Abl interactor 1 is an adaptor protein involved in regulating the actin cytoskeleton. The site considered here lay on its helices, a surface of mixed polar and nonpolar side chains, and the binder was a nanobody.

Target sequence: MAELQMLLDEEIPAGKRALVESYQNLTRVADYCENNYVQAEDKRKALEETKAYTTQSLASVAYQINALANNVLQLLDIQASIYFSTQTSSQ

Starting nanobody: QVQLVESGGGLVQAGGSLRLACIASGRDGSIDVNAWFRQAPGKEREFVAAIIWKFGLPYYGESVKGRFTISRDNAKNTVYLQMNRLKPEDTAVYFCAAGPEVSEDLTKAGDYEFWGQGTQVTVSS

Structure prediction before any mutation:
Amino acid sequence: MAELQMLLDEEIPAGKRALVESYQNLTRVADYCENNYVQAEDKRKALEETKAYTTQSLASVAYQINALANNVLQLLDIQASIYFSTQTSSQ
Amino acid sequence: QVQLVESGGGLVQAGGSLRLACIASGRDGSIDVNAWFRQAPGKEREFVAAIIWKFGLPYYGESVKGRFTISRDNAKNTVYLQMNRLKPEDTAVYFCAAGPEVSEDLTKAGDYEFWGQGTQVTVSS
């Protein structure tokens, strides 16, 4: 019961907000990398920076999707347990 | 020239929360990544979380997955670590770190040039 309430009221909403913020930041990274490349004196160095930022940005989003999915799976497990308990008690 | 000062550590019971802060001074735009590491007695320093300063993009260690949140406040030159659902195994000295470049592996302590003195976090069972 307390665990379910924490998931519904706090953890899943927080994970969703974090994912939305990270998604919005991907577009800012893309804009930065494009502009940085166009204006760079050393195009190869700018490309290396782009690779690092792109790699770490995508890894961050992938991690957050995974964390949110795990919280949703935990929610579903709790709901299943409540359903089975309710079915048992109704006898 | 860059100095990092941690705060917010303390004693908390299992299941509780703490928020650590790391205030940077002497910052002149040379810092691209901030991170938190921790070290328990008798263990090696372990990566906790990092944030790409320019975009606020977080990255986390596996042991804190889904429980800790790193964030930053540009106006205050401050990085935060929100620690939720704390466990006794989270007991450690927590260090703030900063580095000049985003790299292929944010988890390597050797890539971070600046370090704070650390703040103790103790989680009682």
């Amino acid at each position: 019961m307390a665990e379910l309430q924490m998931l519904l009221d706090e953890e899943i909403p927080a994970g969703k907000r974090a994912l939305v913020e990270s998604y919005q930041n991907l577009t800012r990274v893309a804009d930065y990398c494009e502009n940085n490349y166009v204006q760079a004196e050393d195009k190869r160095k700018a490309l290396e920076e782009t690779k690092a930022y792109t790699t770490q940005s995508l890894a961050s989003v992938a991690y957050q999707i995974n964390a949110l999915a795990n919280n949703v799976l935990q929610l579903l497990d709790i709901q299943a347990s409540i359903y089975f308990s309710t079915q048992t008690s109704s006898q | 020239q860059v100095q990092l000062v941690e705060s917010g550590g303390g004693l908390v019971q299992a299941g509780g929360s703490l928020r650590l802060a790391c205030i940077a001074s002497g910052r002149d735009g040379s810092i691209d990544v901030n991170a938190w590491f921790r070290q328990a007695p008798g263990k090696e320093r372990e990566f906790v979380a990092a944030i790409i300063w320019k975009f606020g993009l977080p990255y986390y260690g596996e042991s804190v997955k889904g429980r800790f949140t790193i964030s930053r406040d540009n106006a205050k030159n401050t990085v935060y670590l929100q620690m939720n659902r704390l466990k006794p195994e989270d007991t450690a000295v927590y260090f703030c770190a900063a580095g000049p470049e985003v790299s292929e592996d944010l988890t390597k302590a050797g890539d971070y040039e600046f370090w704070g003195q650390g703040t103790q976090v103790t989680v009682s069972s």

All structures and effects described here are model-based predictions, and none was tested experimentally. Residues are numbered sequentially along each chain, not by an antibody scheme.

At the start, the nanobody's CDR2 loop lay across target N25, R28, V29, Y32 and Y53, while CDR3 met target A52, Y53 and Q56. Each candidate carried substitutions in the nanobody and was compared with the working design, the best one up to that point.

## Candidate 1: D32L

D32L put leucine in place of a CDR1 aspartate that only grazed target Y53. Predicted binding was essentially unchanged, and D32 stayed. The leucine also just brushed Y53, although binder E104 gained contact with target T55. The position was probably too peripheral for this change to matter.

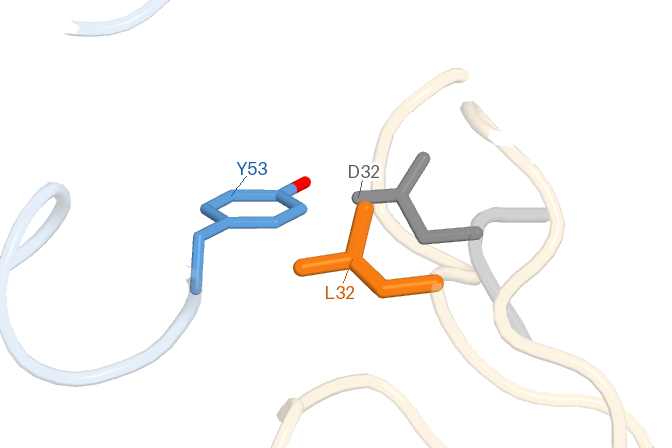
D32L beside target Y53, with the old side chain gray, the new one orange and the target blue. These views use one predicted model apiece and draw its polar contacts as dashes; the description keeps to bonds found in a majority of the models.

## Candidate 2: Y59N

Y59N shortened a CDR2 tyrosine that rested against target A59. Predicted binding was improved, and this became the working design. The asparagine hydrogen-bonded to target Q56, which may have outweighed the loss of binder L57's contact with target N25 and of binder P58's backbone bond to target S60.

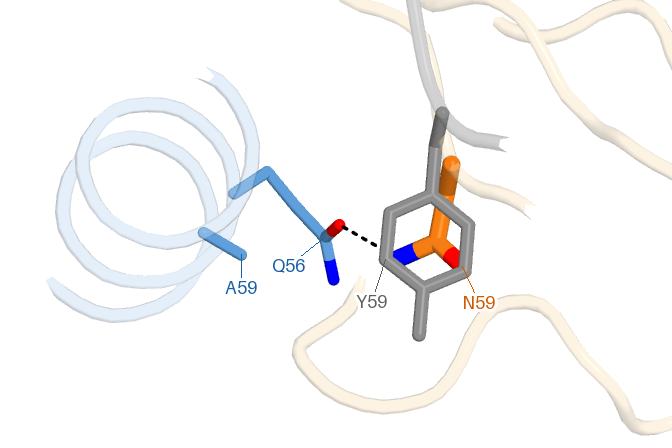
Y59N with target Q56 and A59.

## Candidate 3: V102Y

In CDR3, V102Y enlarged a valine lying against target A52 and Y53. The candidate was expected to be a weaker binder and was dropped. It had no reliable modelled pose, so contacts could not explain the result; the ring may have been hard to accommodate in this design.

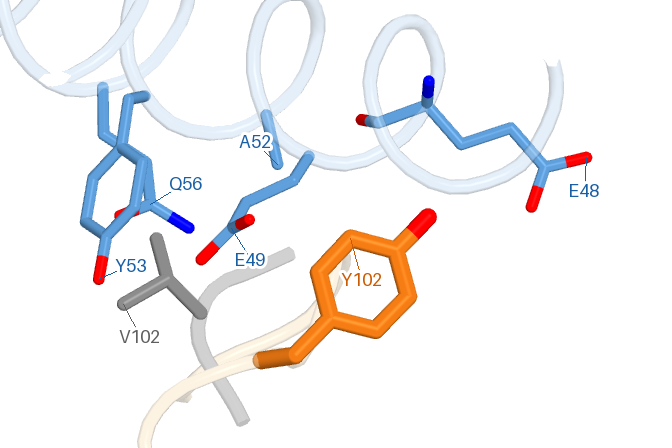
V102Y near target E49, A52, Y53 and Q56.

## Candidate 4: I52R, L57H and E104D

I52R changed a residue packed against target Y53 and Q56, and L57H one touching target S57. E104D shortened a glutamate that met target K51 and A52 and had a backbone hydrogen bond to Q56. Together they were predicted to impair binding, and none was kept. The binding geometry was uncertain. Polar groups in place of hydrophobic packing could have been costly, but no substitution could be singled out.

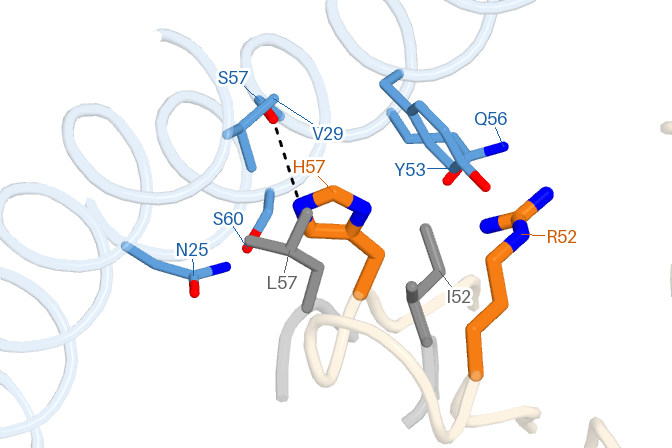
L57H and I52R near target N25, Y53, Q56 and S57.

## Candidate 5: P58A

P58A removed a CDR2 proline that had only marginal contact with target S60. Predicted binding stayed about the same, so the proline remained. Alanine was similarly marginal, while binder K54 picked up contact with target Y53. The proline ring apparently contributed little here.

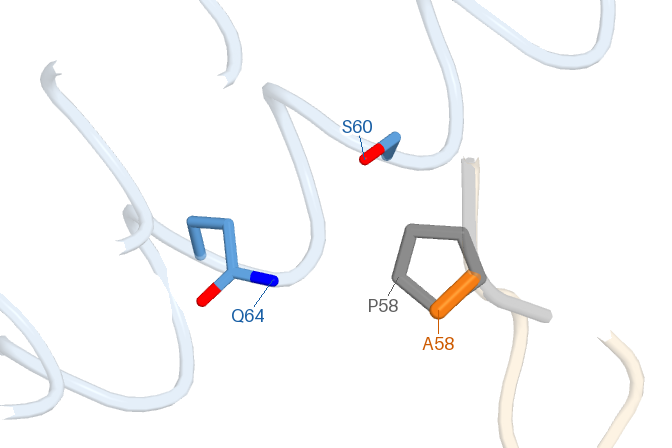
P58A with target S60 and Q64.

## Candidate 6: I52M, V102T and D105Y

This candidate combined I52M, at a contact with target Y53 and Q56, V102T, at a contact with target A52 and Y53, and D105Y, where the aspartate skimmed target Q56. Predicted binding was greatly reduced, and the set was discarded. No dependable pose emerged. Disturbed packing around target Y53 was one possible cause, though the effects could not be separated.

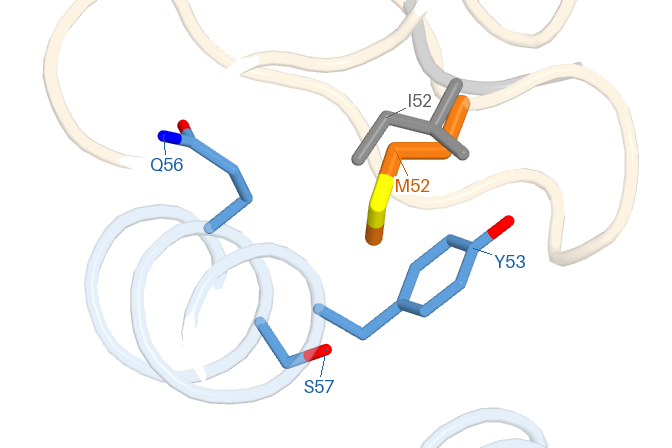
I52M with target Y53, Q56 and S57.

## Candidate 7: F55W, L57F and S103T

F55W enlarged a ring lying among target R28, V29, Y32 and Y53, at a residue with a backbone hydrogen bond to N25. L57F altered the contact with target S57, and S103T a residue with a backbone bond to target Q56. Predicted binding was roughly unchanged, and the working design stood.

The tryptophan added packing against target N25, and the phenylalanine reached target S22, N25, L26, V29, S57 and S60. The threonine kept the Q56 bond. Binder P58 regained its bond to target S60, while binder K54 left target Y32. The contacts did not explain why this broader interface brought no gain.

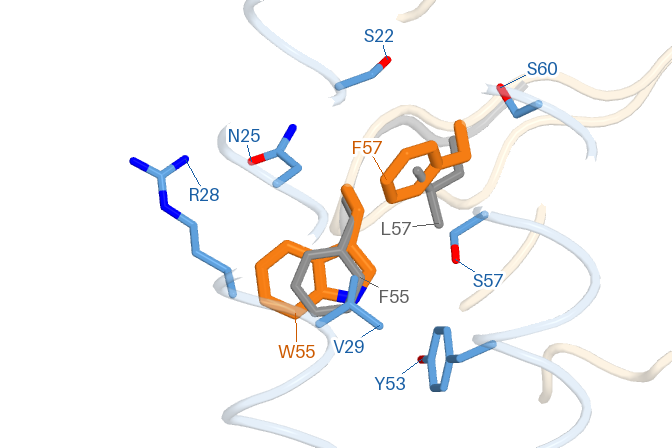
F55W and L57F near target S22, N25, R28, V29, Y53 and S57.

## Candidate 8: F55W, L57F and P58A

F55W and L57F were next paired with P58A. As before, binder F55 lay by target R28, V29, Y32 and Y53, the leucine touched target S57, and the proline grazed target S60. This candidate was expected to be a stronger binder, and all three substitutions were carried forward.

The rings made the same contacts as in candidate 7, and binder K54 again left target Y32. Binder A58 formed a backbone hydrogen bond to target S60, and binder V102 gained target Q56. Since P58A alone had been neutral, the benefit seemed to depend on the combination. Removing proline may have helped the rings settle, or S103T may have masked their value earlier.

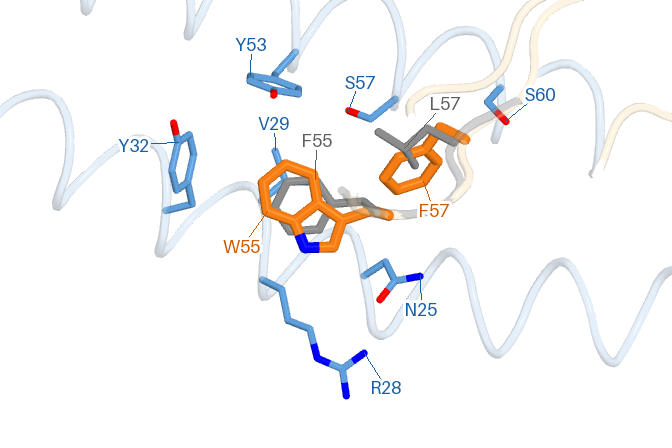
F55W and L57F near target N25, V29, Y32, Y53, S57 and S60.

## Candidate 9: V102Y

V102Y was tried in the new working design, where the valine touched target A52, Y53 and Q56. It was predicted to improve binding greatly and was retained.

The tyrosine packed against target E49, A52 and Y53 and hydrogen-bonded to E49, a pairing suited to a ring tipped with a hydroxyl. The nanobody shifted: its K54 met target Y32 and Y53, and its W55 gained a backbone bond to target R28 while losing packing on N25. Binder I52 left target Y53, and binder D32 moved away from the like-charged target E49. Because the same substitution had fared poorly in candidate 3, the remodelled CDR2 probably allowed a pose in which tyrosine fitted.

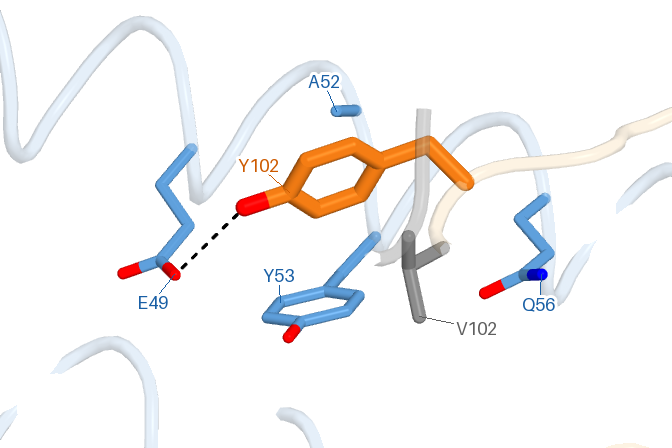
V102Y with target E49, A52, Y53 and Q56.

## Candidate 10: F57L

F57L restored leucine where the ring spanned target S22, N25, L26, V29, S57, S60 and V61. Predicted binding was sharply reduced, so F57 stayed. The variant could not be placed reliably. Leucine had served in earlier designs, but the current arrangement probably depended on the ring's wider reach.

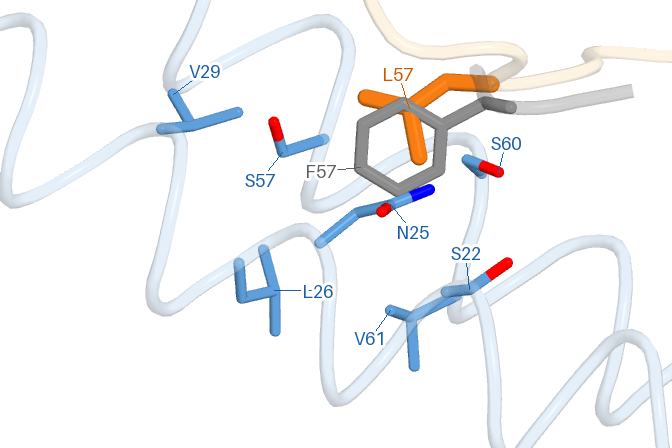
F57L among target S22, N25, L26, V29, S57, S60 and V61.

## Candidate 11: W55F

W55F reverted the tryptophan, which lay against target R28, V29, Y32 and Y53 and had backbone bonds to N25 and R28. The candidate was expected to be a much weaker binder and was set aside.

Phenylalanine kept the packing partners but lost the R28 bond. As the pose moved, binder K54, F57 and A58 parted from target Y53, V61 and Q64, respectively, although other contacts formed. The larger indole may have held the whole loop in position.

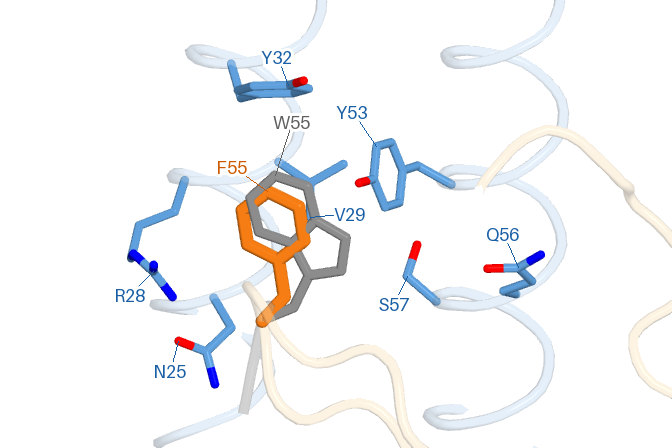
W55F with target N25, R28, V29, Y32 and Y53.

## Candidate 12: I52Y

I52Y introduced an aromatic ring where isoleucine leaned on target Q56. It was predicted to impair binding severely and was not adopted. No trustworthy pose was obtained, but tyrosine may have been too bulky for the space.

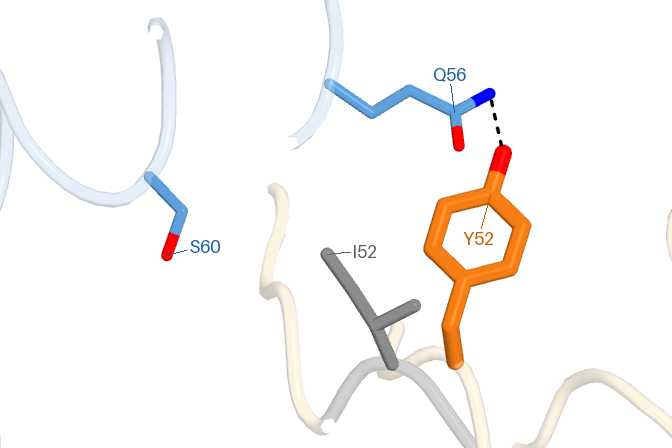
I52Y with target Q56 and S60.

## Candidate 13: I52Q, K54R and S103A

I52Q changed the side chain against target Q56, K54R the one against target Y32 and Y53, and S103A a residue with a backbone bond to target Q56. Predicted binding was greatly reduced, and none was retained.

In a shifted pose, the glutamine hydrogen-bonded to target Q56 and touched Y53, and the alanine kept its backbone bond. The arginine only brushed target Y32, and hydrogen bonds from binder W55, A58 and N59 were lost despite new contacts elsewhere. Disruption across CDR2 probably outweighed the gains.

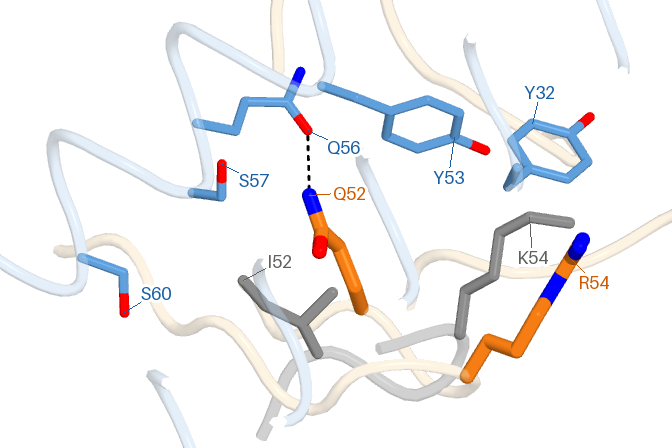
K54R and I52Q near target Y32, Y53 and Q56.

## Candidate 14: I52T

I52T placed a smaller, polar residue at the isoleucine's contact with target Q56. This was expected to be a far weaker binder, and I52 remained. Its pose was unresolved. Taken with I52Y, the result suggested a need for both the size and the hydrophobic character of isoleucine.

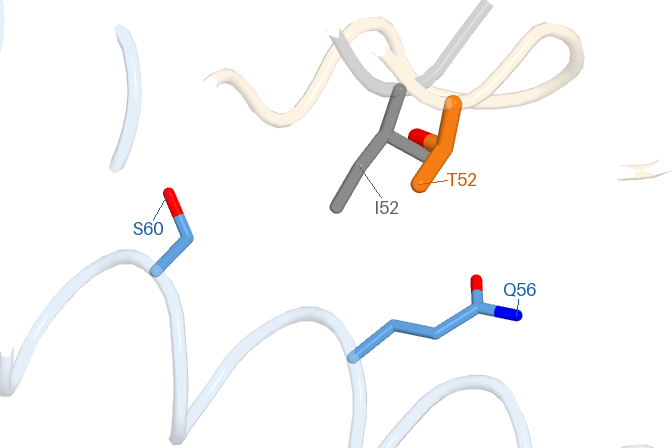
I52T with target Q56 and S60.

## Candidate 15: A58Q, E101S and Y102N

A58Q changed a residue with a backbone bond to target Q64. E101S removed a glutamate that hydrogen-bonded to target Y53 but sat near the like-charged E49, and Y102N removed the ring against target E49, A52 and Y53. The set was predicted to impair binding strongly and was rejected.

The pose shifted, and the glutamine's backbone bond went to target S60. The serine bonded to target Y53 and Q56, while the asparagine scarcely reached target A52. Losing the ring plausibly outweighed any relief of charge repulsion, though that substitution was not isolated.

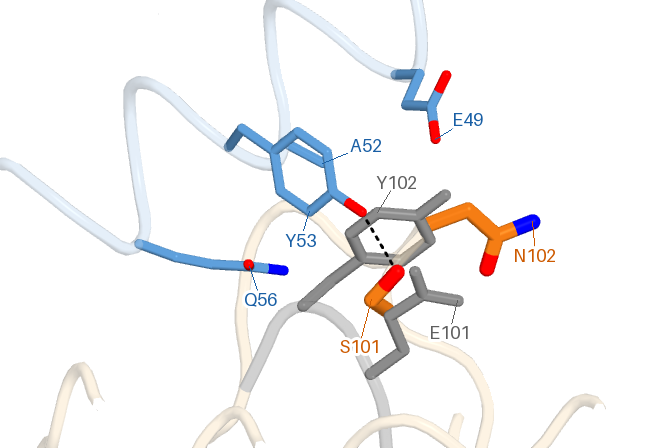
E101S and Y102N with target E49, A52, Y53 and Q56.

## Candidate 16: Y102R

Y102R put a positive charge where tyrosine bonded to target E49 and rested on A52 and Y53. Predicted binding was much reduced, and Y102 was kept. There was no reliable pose to inspect. Arginine can pair with glutamate, but its flexible chain probably could not reproduce the ring's packing.

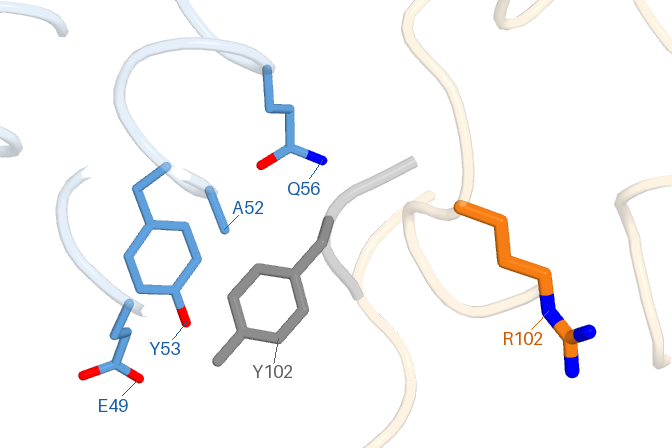
Y102R, overlaid on the working design's pose, with target E49, A52, Y53 and Q56.

## Candidate 17: W55H, F57N and T107W

W55H shrank the ring against target R28, V29, Y32 and Y53, and F57N removed the one spanning the target's S22 and V61 regions. T107W enlarged a CDR3 residue touching target Y63. The candidate was expected to be a much weaker binder and was discarded. Its placement was uncertain. Lost aromatic packing would fit the earlier reversions, but crowding by the new tryptophan was also possible.

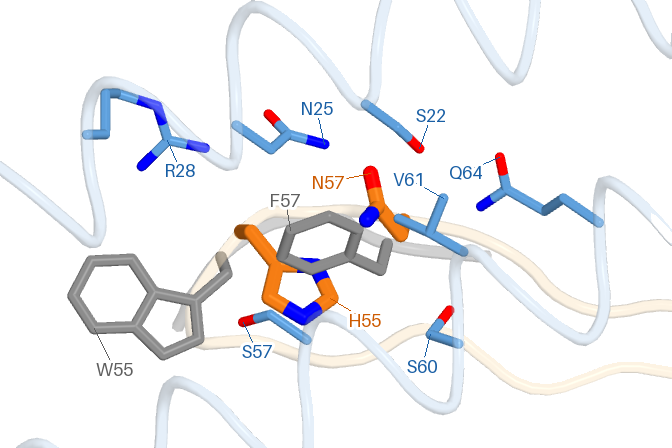
F57N and W55H, overlaid on the working design's pose, near target S22, N25, R28, S57 and V61.

## Candidate 18: K54R

K54R alone replaced the lysine lying against target Y32 and Y53. Predicted binding was greatly reduced, and K54 stayed. No convincing pose was found. Since the charge was preserved, shape probably mattered: the broad guanidinium group may have fitted poorly beside the tyrosines.

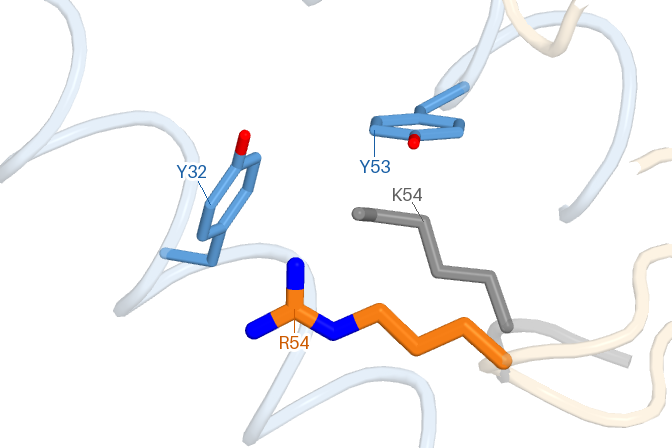
K54R with target Y32 and Y53.

## What the predictions favored

Candidate 9 was the best design overall. It carried F55W, L57F, P58A, Y59N and V102Y, had a confidently modelled interface, and was expected to be a far stronger binder than the starting nanobody.

Final nanobody: QVQLVESGGGLVQAGGSLRLACIASGRDGSIDVNAWFRQAPGKEREFVAAIIWKWGFANYGESVKGRFTISRDNAKNTVYLQMNRLKPEDTAVYFCAAGPEYSEDLTKAGDYEFWGQGTQVTVSS

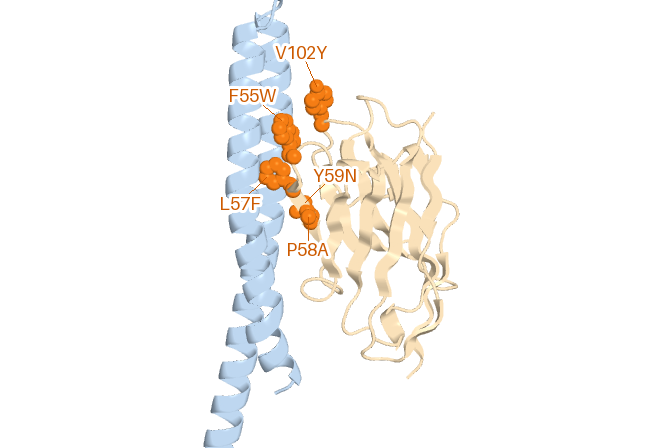
The final complex, with the target pale blue, the binder pale orange and side chains that differ from the start as orange spheres.

The predictions favored large aromatic side chains on the binder: W55 against target R28, V29, Y32 and Y53, F57 bridging the target segments around L26 and S57, and Y102 packing on target A52 and Y53 while bonding to E49. These seemed to work together, since tyrosine helped only after positions 55, 57 and 58 had changed.

Around them, the preferred binder residues were a hydrophobic I52 against target Q56, a slender K54 beside target Y32 and Y53, and a small polar N59, which ended up bonded to target S60. Binder A58 and S103 contributed backbone hydrogen bonds to target Q64 and Q56, respectively.

The predictions argued against shrinking or removing the aromatic rings, making binder position 52 bulkier or more polar, and placing arginine at binder positions 54 or 102.